The target is a TnsA endonuclease N-terminal domain-containing protein from Burkholderiaceae, or possibly one domain of it. The site combines loops, a helical face and short stretches of strand, with hydrophobic side chains lying among several arginines.

Target sequence: MHLRLLRGRPILKWPIVLPPHDPQGISSAGEFRCWKKACASKLGIAGAYFSRKAGGRTWCHSHLEEKLLRFFDMCPFVVEIRTQYPSLDFEKFERYLMSGKRLPRSSIMTIDFMLTLQIPGCPFRVYHAVSGKPAALLDEPDVESRHMREARDNSTWGCSHEIMTEFDVTPVEHINHRRLLSYMLHTINIEDYVLPAAELARALLATTAKGTLNRVLTMVGKRHGWEQRTAYKIFGIAHFLGYLRWNHFYEVHRDKPMMLLK

The binder is a 121-residue nanobody, which starts as: EVQLVESGGGLVQAGGSLRLSCAASGFDNLPIFMDWYRQAPGKQRVVVASIRLDGKAKYSNSVKGRFTISRDNAKNTVYLQMNSLKPEDTAVYYCAATILGVEDPDYKIYWGQGTQVTVSS

A model of the two together, with the target as the first chain:
């Protein structure tokens, strides 16, 4: 499965209701604790990040992982994100167990992302693991071997697996994701804005107004009795819920045109 | 706190059967493995059978074909059906649960207090 090739226009139902555990027995977001604390890496600065789909603070170990996290947060197919998800080589563990040995701590690995997806026309949610790798490293034997092992282990419980690279999220798209998420950052209760987000989306898709994002959004917001700051918040939430889709060939910027997909 | 409670041990004649149970509670992540170990007098504790959360089971060579491990994930309970028992199966049987750490990339094995199984000639 390739997340970016999924078809349809899902609307994220907020708040998200999750089972306490996944089929692997690992806690759902909110109760899930990221296994590896952030540490320095060759590929970027590790750190803690806020994600509503991760239930709050979560950890990324590289700039690529941060870009992917922001993409998943803005992806309406994604309902839950868990970073640094534990991965155990069950064949190796069983061999150690039956020989009376303790599995070394270094043999417990992590997968960068465990996603829970809601796919239109699917009556149940699906689990999808994503590993972020720089494209230059994809043909290395160690990377291929680890990917095959992770895909095999995940397939035992029906979880799909995908590698994503820096080419899966462009610099412009990453900027846009950060800006849209920033508009809604301080929102306490998303549920209060579900109906306003749907109404804003209807109005923006129907308008013939021309001008900058700021001019169009401010004008439409004023017609609904919203101050400019509130209109931007609702605009961010409308993208987060999937009511609006932005054309990511263009930057989300107040002084640039409104570039929504219809 | 994690607790494991075994039951079902006792005295049985050779060729007979017993069913052990172990109920686990007090954890955040579910046990990825639940196992039965045994310790015969004067010997080290050794694994008898192991079962994954998905139901896949493995057995030591000494019990294959005679013992069956199973688990009920809704009750977090593991069972050991022991058939065709032999005097050499006499041991204290321990339940174990392997749980992945919440904030540390490690795992812990939790143990029950054990239940005695005695197989008479």
């Amino acid at each position: 499965m390739h997340l970016r090739l999924l078809r349809g226009r899902p609307i994220l139902k907020w708040p998200i209701v999750l089972p306490p555990h996944d089929p692997q027995g690992i806690s759902s977001a909110g109760e899930f604790r990221c296994w590896k604390k952030a540490c320095a890496s060759k590929l970027g600065i590790a750190g803690a990040y806020f994600s509503r789909k991760a239930g709050g603070r979560t950890w990324c170990h590289s700039h690529l992982e941060e870009k992917l996290l922001r993409f998943f947060d803005m992806c309406p197919f994604v309902v839950e994100i868990r970073t640094q998800y534990p991965s155990l080589d069950f064949e190796k563990f069983e061999r150690y167990l039956m020989s009376g040995k303790r599995l070394p701590r270094s043999s417990i690995m992590t997968i960068d992302f465990m996603l829970t997806l809601q796919i239109p026309g699917c009556p149940f949610r699906v689990y999808h693991a994503v590993s972020g790798k720089p494209a230059a490293l994809l043909d290395e034997p160690d990377v291929e071997s680890r990917h095959m092992r992770e895909a095999r282990d995940n397939s035992t419980w029906g979880c799909s697996h995908e590698i994503m690279t820096e080419f899966d999220v462009t610099p412009v798209e990453h900027i846009n994701h950060r800006r849209l998420l920033s508009y809604m950052l301080h929102t306490i209760n998303i549920e209060d804005y579900v109906l306003p987000a749907a109404e804003l989306a209807r109005a923006l898709l129907a308008t013939t107004a021309k001008g900058t994002l700021n001019r169009v959004l401010t004008m439409v917001g004023k017609r609904h009795g919203w101050e400019q700051r509130t209109a931007y918040k609702i605009f961010g939430i409308a993208h987060f819920l999937g009511y609006l889709r932005w054309n990511h060939f263009y930057e989300v910027h107040r002084d640039k045109p409104m570039m929504l997909l219809k | 706190e994690v607790q494991l409670v075994e039951s079902g041990g006792g005295l049985v004649q050779a060729g007979g059967s017993l069913r052990l149970s172990c109920a686990a509670s007090g954890f955040d992540n579910l046990p990825i493995f639940m196992d039965w170990y045994r310790q015969a007098p004067g010997k080290q504790r050794v694994v008898v059978a192991s079962i994954r959360l998905d139901g896949k089971a493995k057995y030591s060579n000494s019990v294959k074909g005679r013992f069956t491990i199973s688990r009920d994930n809704a009750k977090n309970t593991v069972y050991l059906q022991m058939n065709s028992l032999k005097p050499e199966d006499t041991a204290v049987y321990y339940c174990a649960a392997t749980i992945l750490g919440v904030e540390d990339p490690d795992y812990k094995i939790y143990w029950g207090q054990g239940t005695q199984v005695t197989v008479s000639s």

Numbering is sequential along each chain, not an antibody scheme, and every mutation is in the binder. All structures and binding effects here come from computation, not measurement. The parent is the best design so far.

## Variant 1: positions 102 and 106

Do Val102 to Thr and Asp106 to Ser make the nanobody bind better?

Result: Yes, predicted binding goes up, and this becomes the parent. In CDR3, Thr102 only grazes target Arg33 and Trp35. Ser106 stays against target Arg105 but gives up the aspartate's salt bridge to target Arg102. These contacts do not explain the gain.

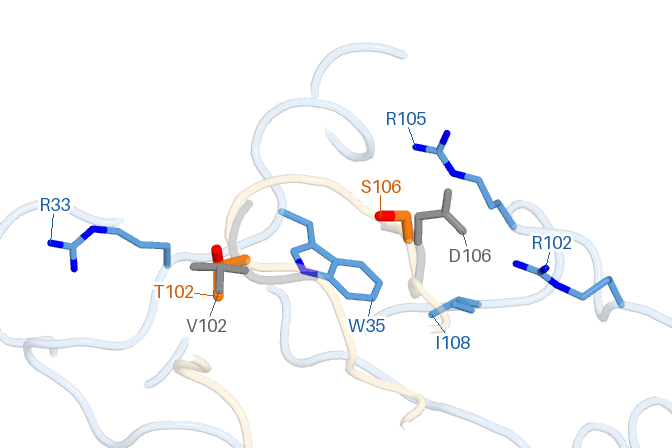
Val102 to Thr and Asp106 to Ser near target Arg33, Trp35, Arg102 and Arg105, with old side chains gray, new ones orange and target residues blue. Here and below, any dashes link polar atoms that lie close in one sampled model; the description keeps to bonds found in a majority of the models.

## Variant 2: positions 30, 50, 101 and 106

Should we expect Leu30 to Ile, Ser50 to Lys, Gly101 to Tyr and Ser106 to Glu to keep, gain or lose binding?

Result: Likely to lose binding, heavily. In the parent, Leu30 of CDR1 rests on target His21 and Gly25, and the Gly101 backbone hydrogen-bonds to target Trp35. The variant cannot be placed reliably, so the cause stays open.

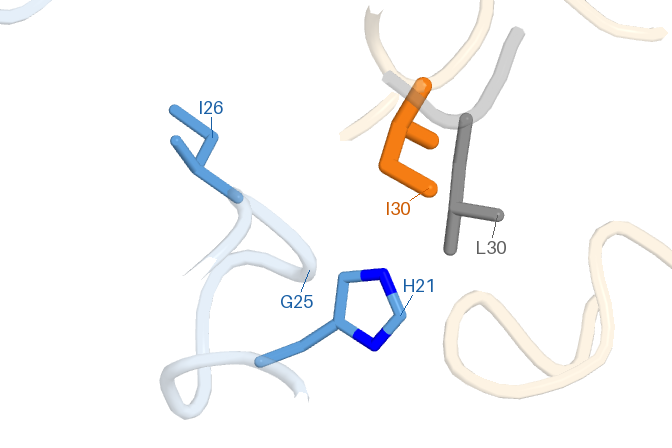
Leu30 to Ile beside target His21, Gly25 and Ile26.

## Variant 3: positions 30 and 107

With Leu30 to Lys and Tyr107 to Trp, is the binder stronger or weaker than the parent?

Result: Far weaker, by prediction, with no dependable pose. The parent's Tyr107, in CDR3, sits against target Phe93, Leu103 and Ile108. A larger ring may not fit there, or lysine may spoil the packing at 30.

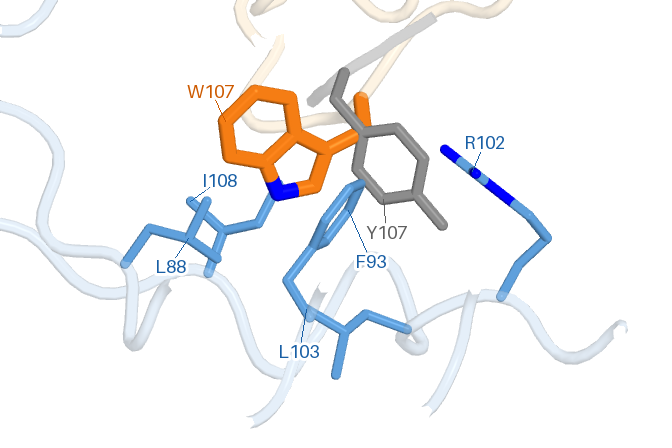
Tyr107 to Trp among target Phe93, Leu103 and Ile108.

## Variant 4: positions 28 and 104

Is the effect of Asp28 to Thr and Asp104 to Arg on affinity positive, negative or null?

Result: Positive in the model, and both are carried forward. Thr28, in CDR1, keeps a backbone hydrogen bond to target His21 and adds another to Ser27. Arg104 loses the aspartate's salt bridge to target Arg105 and finds no steady partner, while binder Tyr107 now leans on that target arginine. Either mutation could be responsible.

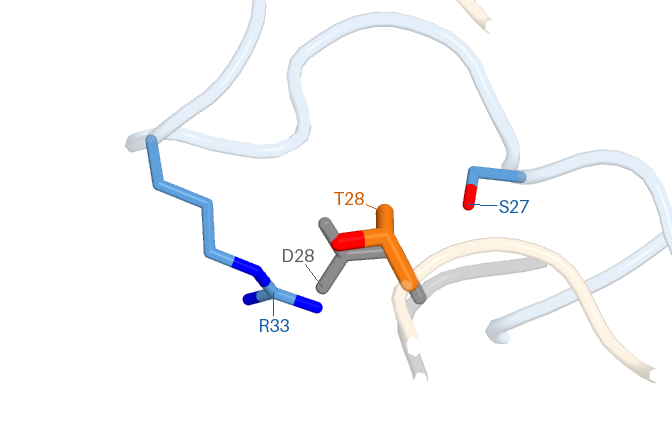
Asp28 to Thr with target Ser27 and Arg33.

## Variant 5: positions 33, 53, 58 and 108

Do Phe33 to Met, Leu53 to Ile, Lys58 to Val and Lys108 to Glu strengthen the binder's hold?

Result: Yes, computed binding strengthens, and all four join the parent. Met33 in CDR1 keeps target Phe90 and Phe93 but leaves Glu94. In CDR2, Ile53 still meets target Gln24, and Val58 still meets Glu94 and Met98. The charge reversal at 108 creates a salt bridge to target Arg105, a plausible contributor, though it is not isolated.

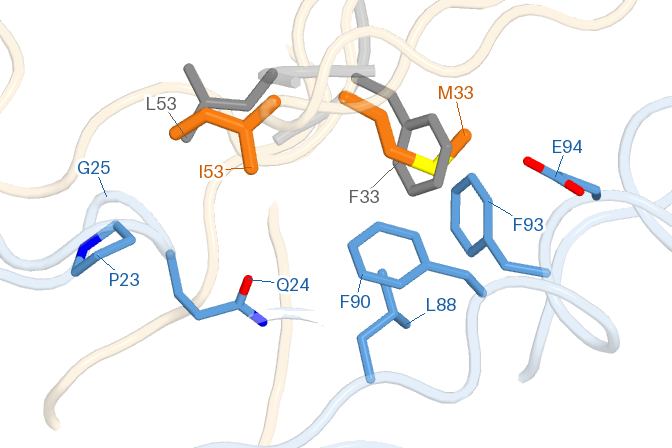
Phe33 to Met and Leu53 to Ile with target Gln24, Phe90, Phe93 and Glu94.

## Variant 6: positions 30 and 105

In which direction do Leu30 to Thr and Pro105 to Tyr push binding?

Result: Sharply downward, as modelled. The smaller, polar Thr30 loses leucine's packing on target His21 and Gly25, and the backbone hydrogen bond to Gly25. In CDR3, Tyr105 merely brushes target Ile108 and Thr110, where proline sits snugly. Either loosening could explain the drop.

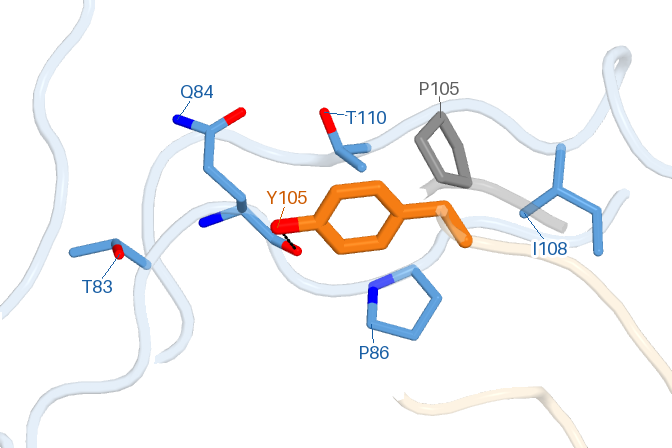
Pro105 to Tyr near target Pro86, Ile108 and Thr110.

## Variant 7: position 107

Does Tyr107 to Glu improve binding?

Result: No, it is predicted to bind far worse. Glutamate keeps contact with target Ile108 but loses tyrosine's packing on Phe93, Leu103 and Arg105 and its hydrogen bonds. The salt bridge from binder Glu108 goes too. A short, charged side chain apparently cannot replace the ring on this largely hydrophobic patch.

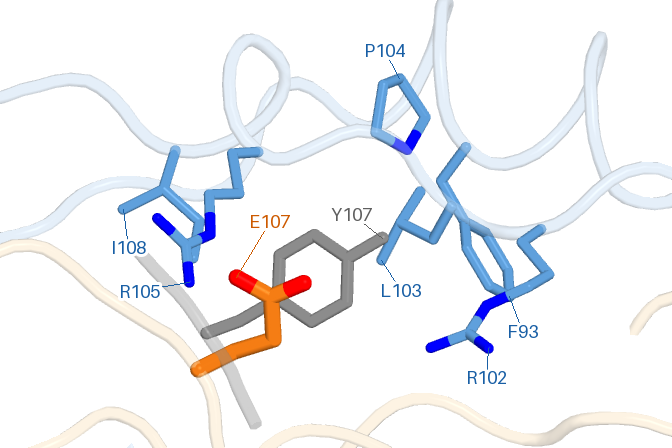
Tyr107 to Glu among target Phe93, Leu103, Arg105 and Ile108.

## Variant 8: positions 101 and 105

Is a variant with Gly101 to Trp and Pro105 to Phe expected to keep, gain or lose binding?

Result: Likely to lose binding. Trp101, like the parent's glycine, has no stable partner. Phe105 keeps target Ile108 and Thr110 and adds Trp35 and Met109, and binder Thr102 gains contacts too, although Val58 leaves target Glu94. The contacts do not account for the loss: touching more need not help.

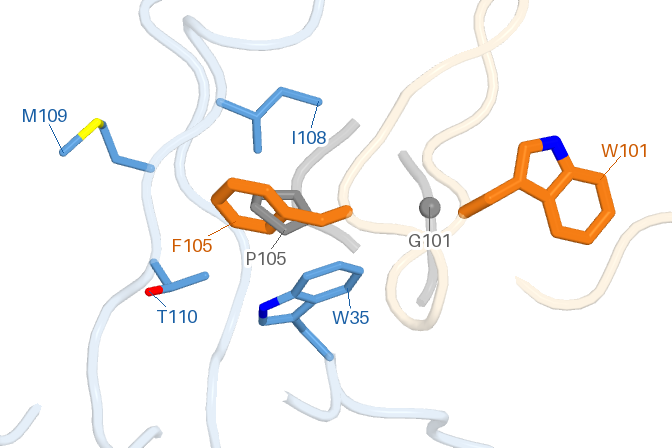
Gly101 to Trp and Pro105 to Phe with target Trp35, Ile108, Met109 and Thr110.

## Variant 9: positions 28, 29, 58 and 108

Do Thr28 to Asp, Asn29 to Asp, Val58 to Lys and Glu108 to Lys give a stronger binder or a weaker one?

Result: A much weaker one, by computation. Asp28 loses the hydrogen bond to target Ser27, Asp29 the packing on Ile26, and Lys58 the contact with Met98. Lys108 cannot bridge to target Arg105, which now also has the like charge of binder Arg104 nearby. The damage may well be shared.

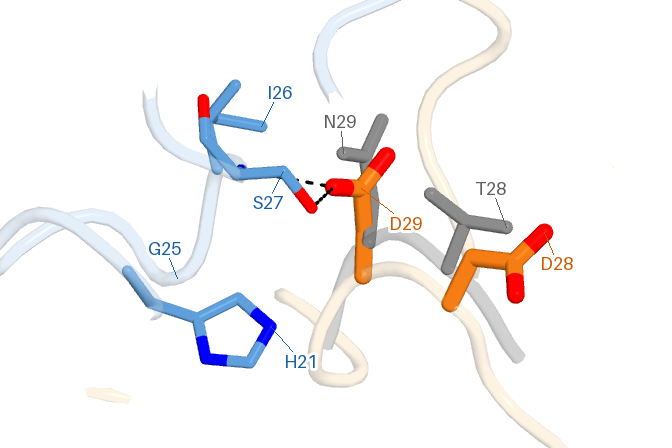
Thr28 to Asp and Asn29 to Asp with target His21, Ile26 and Ser27.

## Variant 10: position 101

Does Gly101 to Leu have a positive, negative or null effect on affinity?

Result: Positive, by prediction, and Leu101 enters the parent. It only skims target Pro86, but its neighbour Thr102 now packs against target Phe32 and hydrogen-bonds to the backbones of Arg33 and Trp35. Leucine is less flexible than glycine, so it may help indirectly by settling the shape of CDR3.

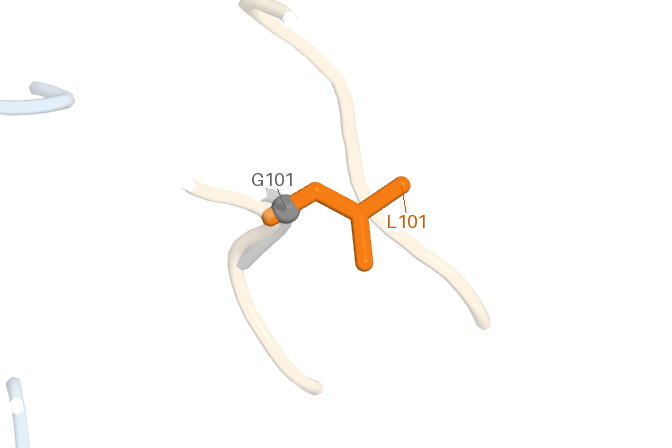
Gly101 to Leu, with no target residue near enough to draw.

## Variant 11: positions 102 and 106

Do Thr102 to Asp and Ser106 to Phe tighten the grip on the target?

Result: No, modelled binding gets much weaker. Asp102 gains a salt bridge to target Arg33 but forfeits threonine's hydrogen bonds and its packing on Phe32 and Pro86. Phe106 reaches target Trp35, which binder Pro105 leaves, and binder Leu100 loses target Ile26 and Leu88. The new contacts seem poor compensation for a disturbed loop.

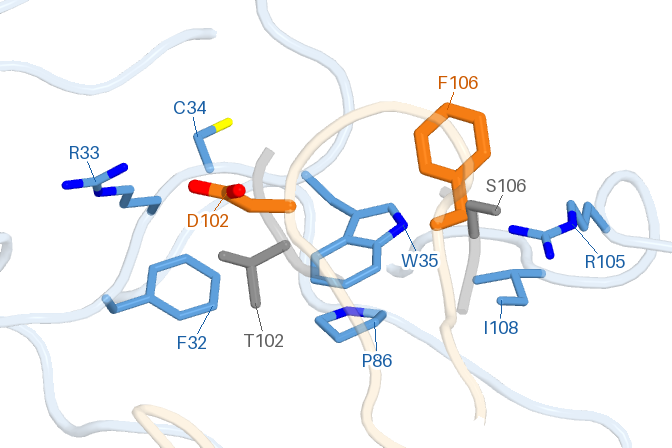
Thr102 to Asp and Ser106 to Phe with target Phe32, Arg33, Trp35 and Pro86.

## Variant 12: positions 59 and 101

Which way do Tyr59 to Arg and Leu101 to His move binding?

Result: Downward, in the prediction. Before and after, position 59 in CDR2 just brushes target Met98, as 101 does Pro86. Binder Val58 slips off target Glu94, but the contacts otherwise offer little explanation.

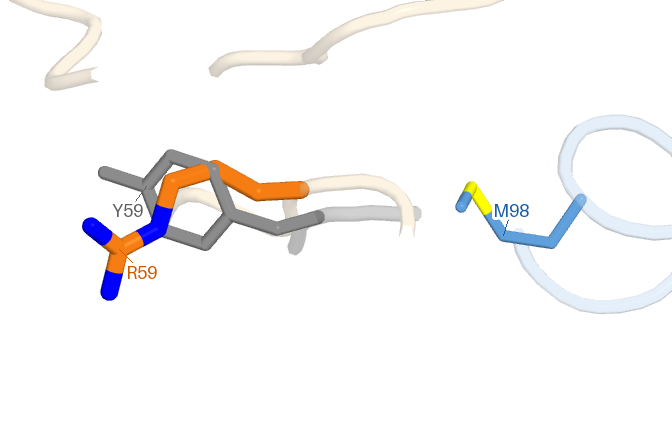
Tyr59 to Arg beside target Met98.

## Variant 13: position 107

Does Tyr107 to Lys make the nanobody bind better?

Result: No, predicted binding is far worse, and no reliable pose emerges. The parent's tyrosine lies against target Leu103, Arg105 and Ile108 and hydrogen-bonds to the Leu103 backbone. Since both charges fare badly here, losing the tyrosine probably matters more than the sign of the charge.

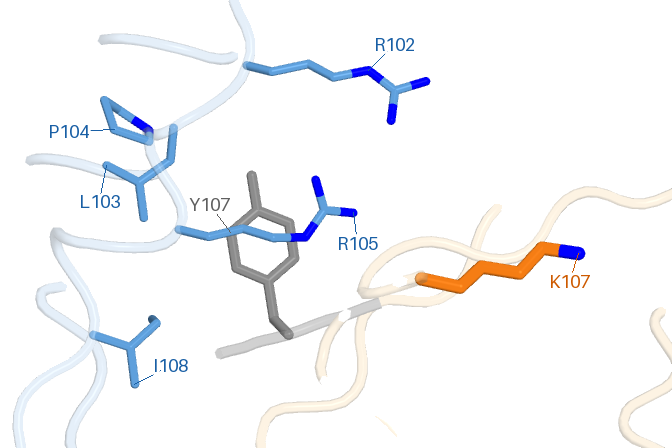
Tyr107 to Lys, laid onto the parent's pose, with target Leu103, Arg105 and Ile108.

## Variant 14: positions 108 and 109

Would you expect Glu108 to Gln and Ile109 to Gln to keep, gain or lose binding?

Result: Likely to keep it, and the parent stays. Gln108 loses the salt bridge to target Arg105, and Gln109 a faint contact with target Arg102. Binder Arg52 gains a bridge to target Glu94. Either that compensates, or the bridge from 108 contributes little.

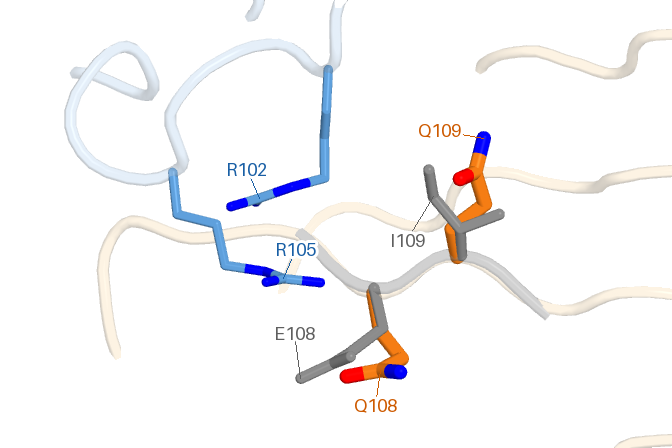
Glu108 to Gln and Ile109 to Gln with target Arg102 and Arg105.

## Variant 15: positions 58 and 107

Which better describes Val58 to Tyr with Tyr107 to Asp, a stronger binder or a weaker one?

Result: A far weaker one, as computed, with no trustworthy pose. Removing Tyr107 is the likely cause, given its single mutations, though a bulky Tyr58 might also crowd target Glu94 and Met98.

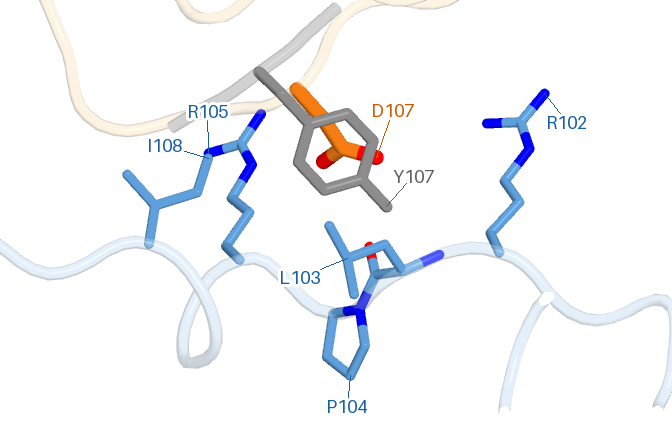
Tyr107 to Asp with target Leu103, Arg105 and Ile108.

## Variant 16: position 103

Is the effect of Glu103 to Asp positive, negative or null?

Result: Essentially null for predicted affinity, so the parent is retained. This CDR3 residue no longer packs against target Arg33, but their backbones stay hydrogen-bonded, and binder Arg52 gains a bridge to target Glu94. Side-chain length seems to matter little here.

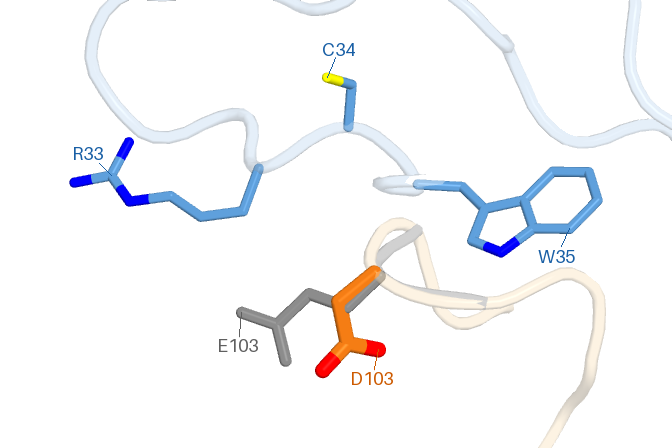
Glu103 to Asp with target Arg33, Cys34 and Trp35.

## What the target wants

The best design is variant 10, predicted to bind far better than the start. It carries Thr28, Met33, Ile53, Val58, Leu101, Thr102, Arg104, Ser106 and Glu108.

Its sequence: EVQLVESGGGLVQAGGSLRLSCAASGFTNLPIMMDWYRQAPGKQRVVVASIRIDGKAVYSNSVKGRFTISRDNAKNTVYLQMNSLKPEDTAVYYCAATILLTERPSYEIYWGQGTQVTVSS

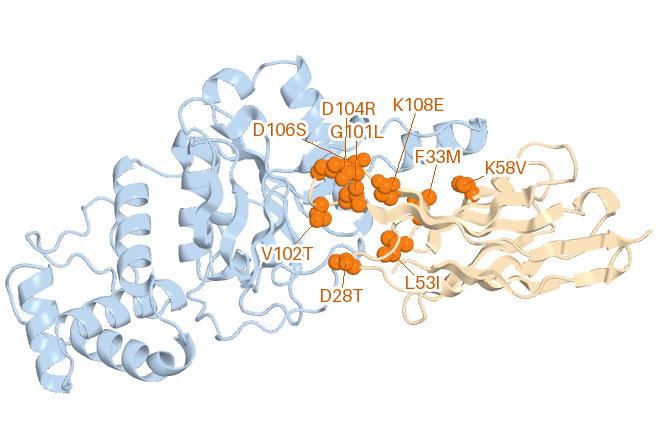
The whole final complex, target pale blue and binder pale orange, with side chains that differ from the start as orange spheres.

The predictions most clearly favor tyrosine at binder position 107, against target Leu103, Arg105 and Ile108, and leucine over glycine at 101. Single mutations support both.

Combined mutations give less certain guidance. On the target's loop from His21 to Ser27, the predictions favor uncharged hydrogen-bonding residues at binder positions 28 and 29 and leucine at 30. Around target Phe32 to Trp35, they favor a compact, backbone-bonded Thr102 and Pro105. The helical face from Phe90 to Met98 is covered largely by hydrophobic binder residues, including Met33, Val58 and the framework's Tyr37 and Val47. Facing target Arg105, glutamate or glutamine at 108 appears preferable to lysine.

The predictions argue against charged residues at 107 and, more tentatively, against replacing Leu30, putting aromatic rings at 101 or 105, or trading Thr102's contacts for a salt bridge.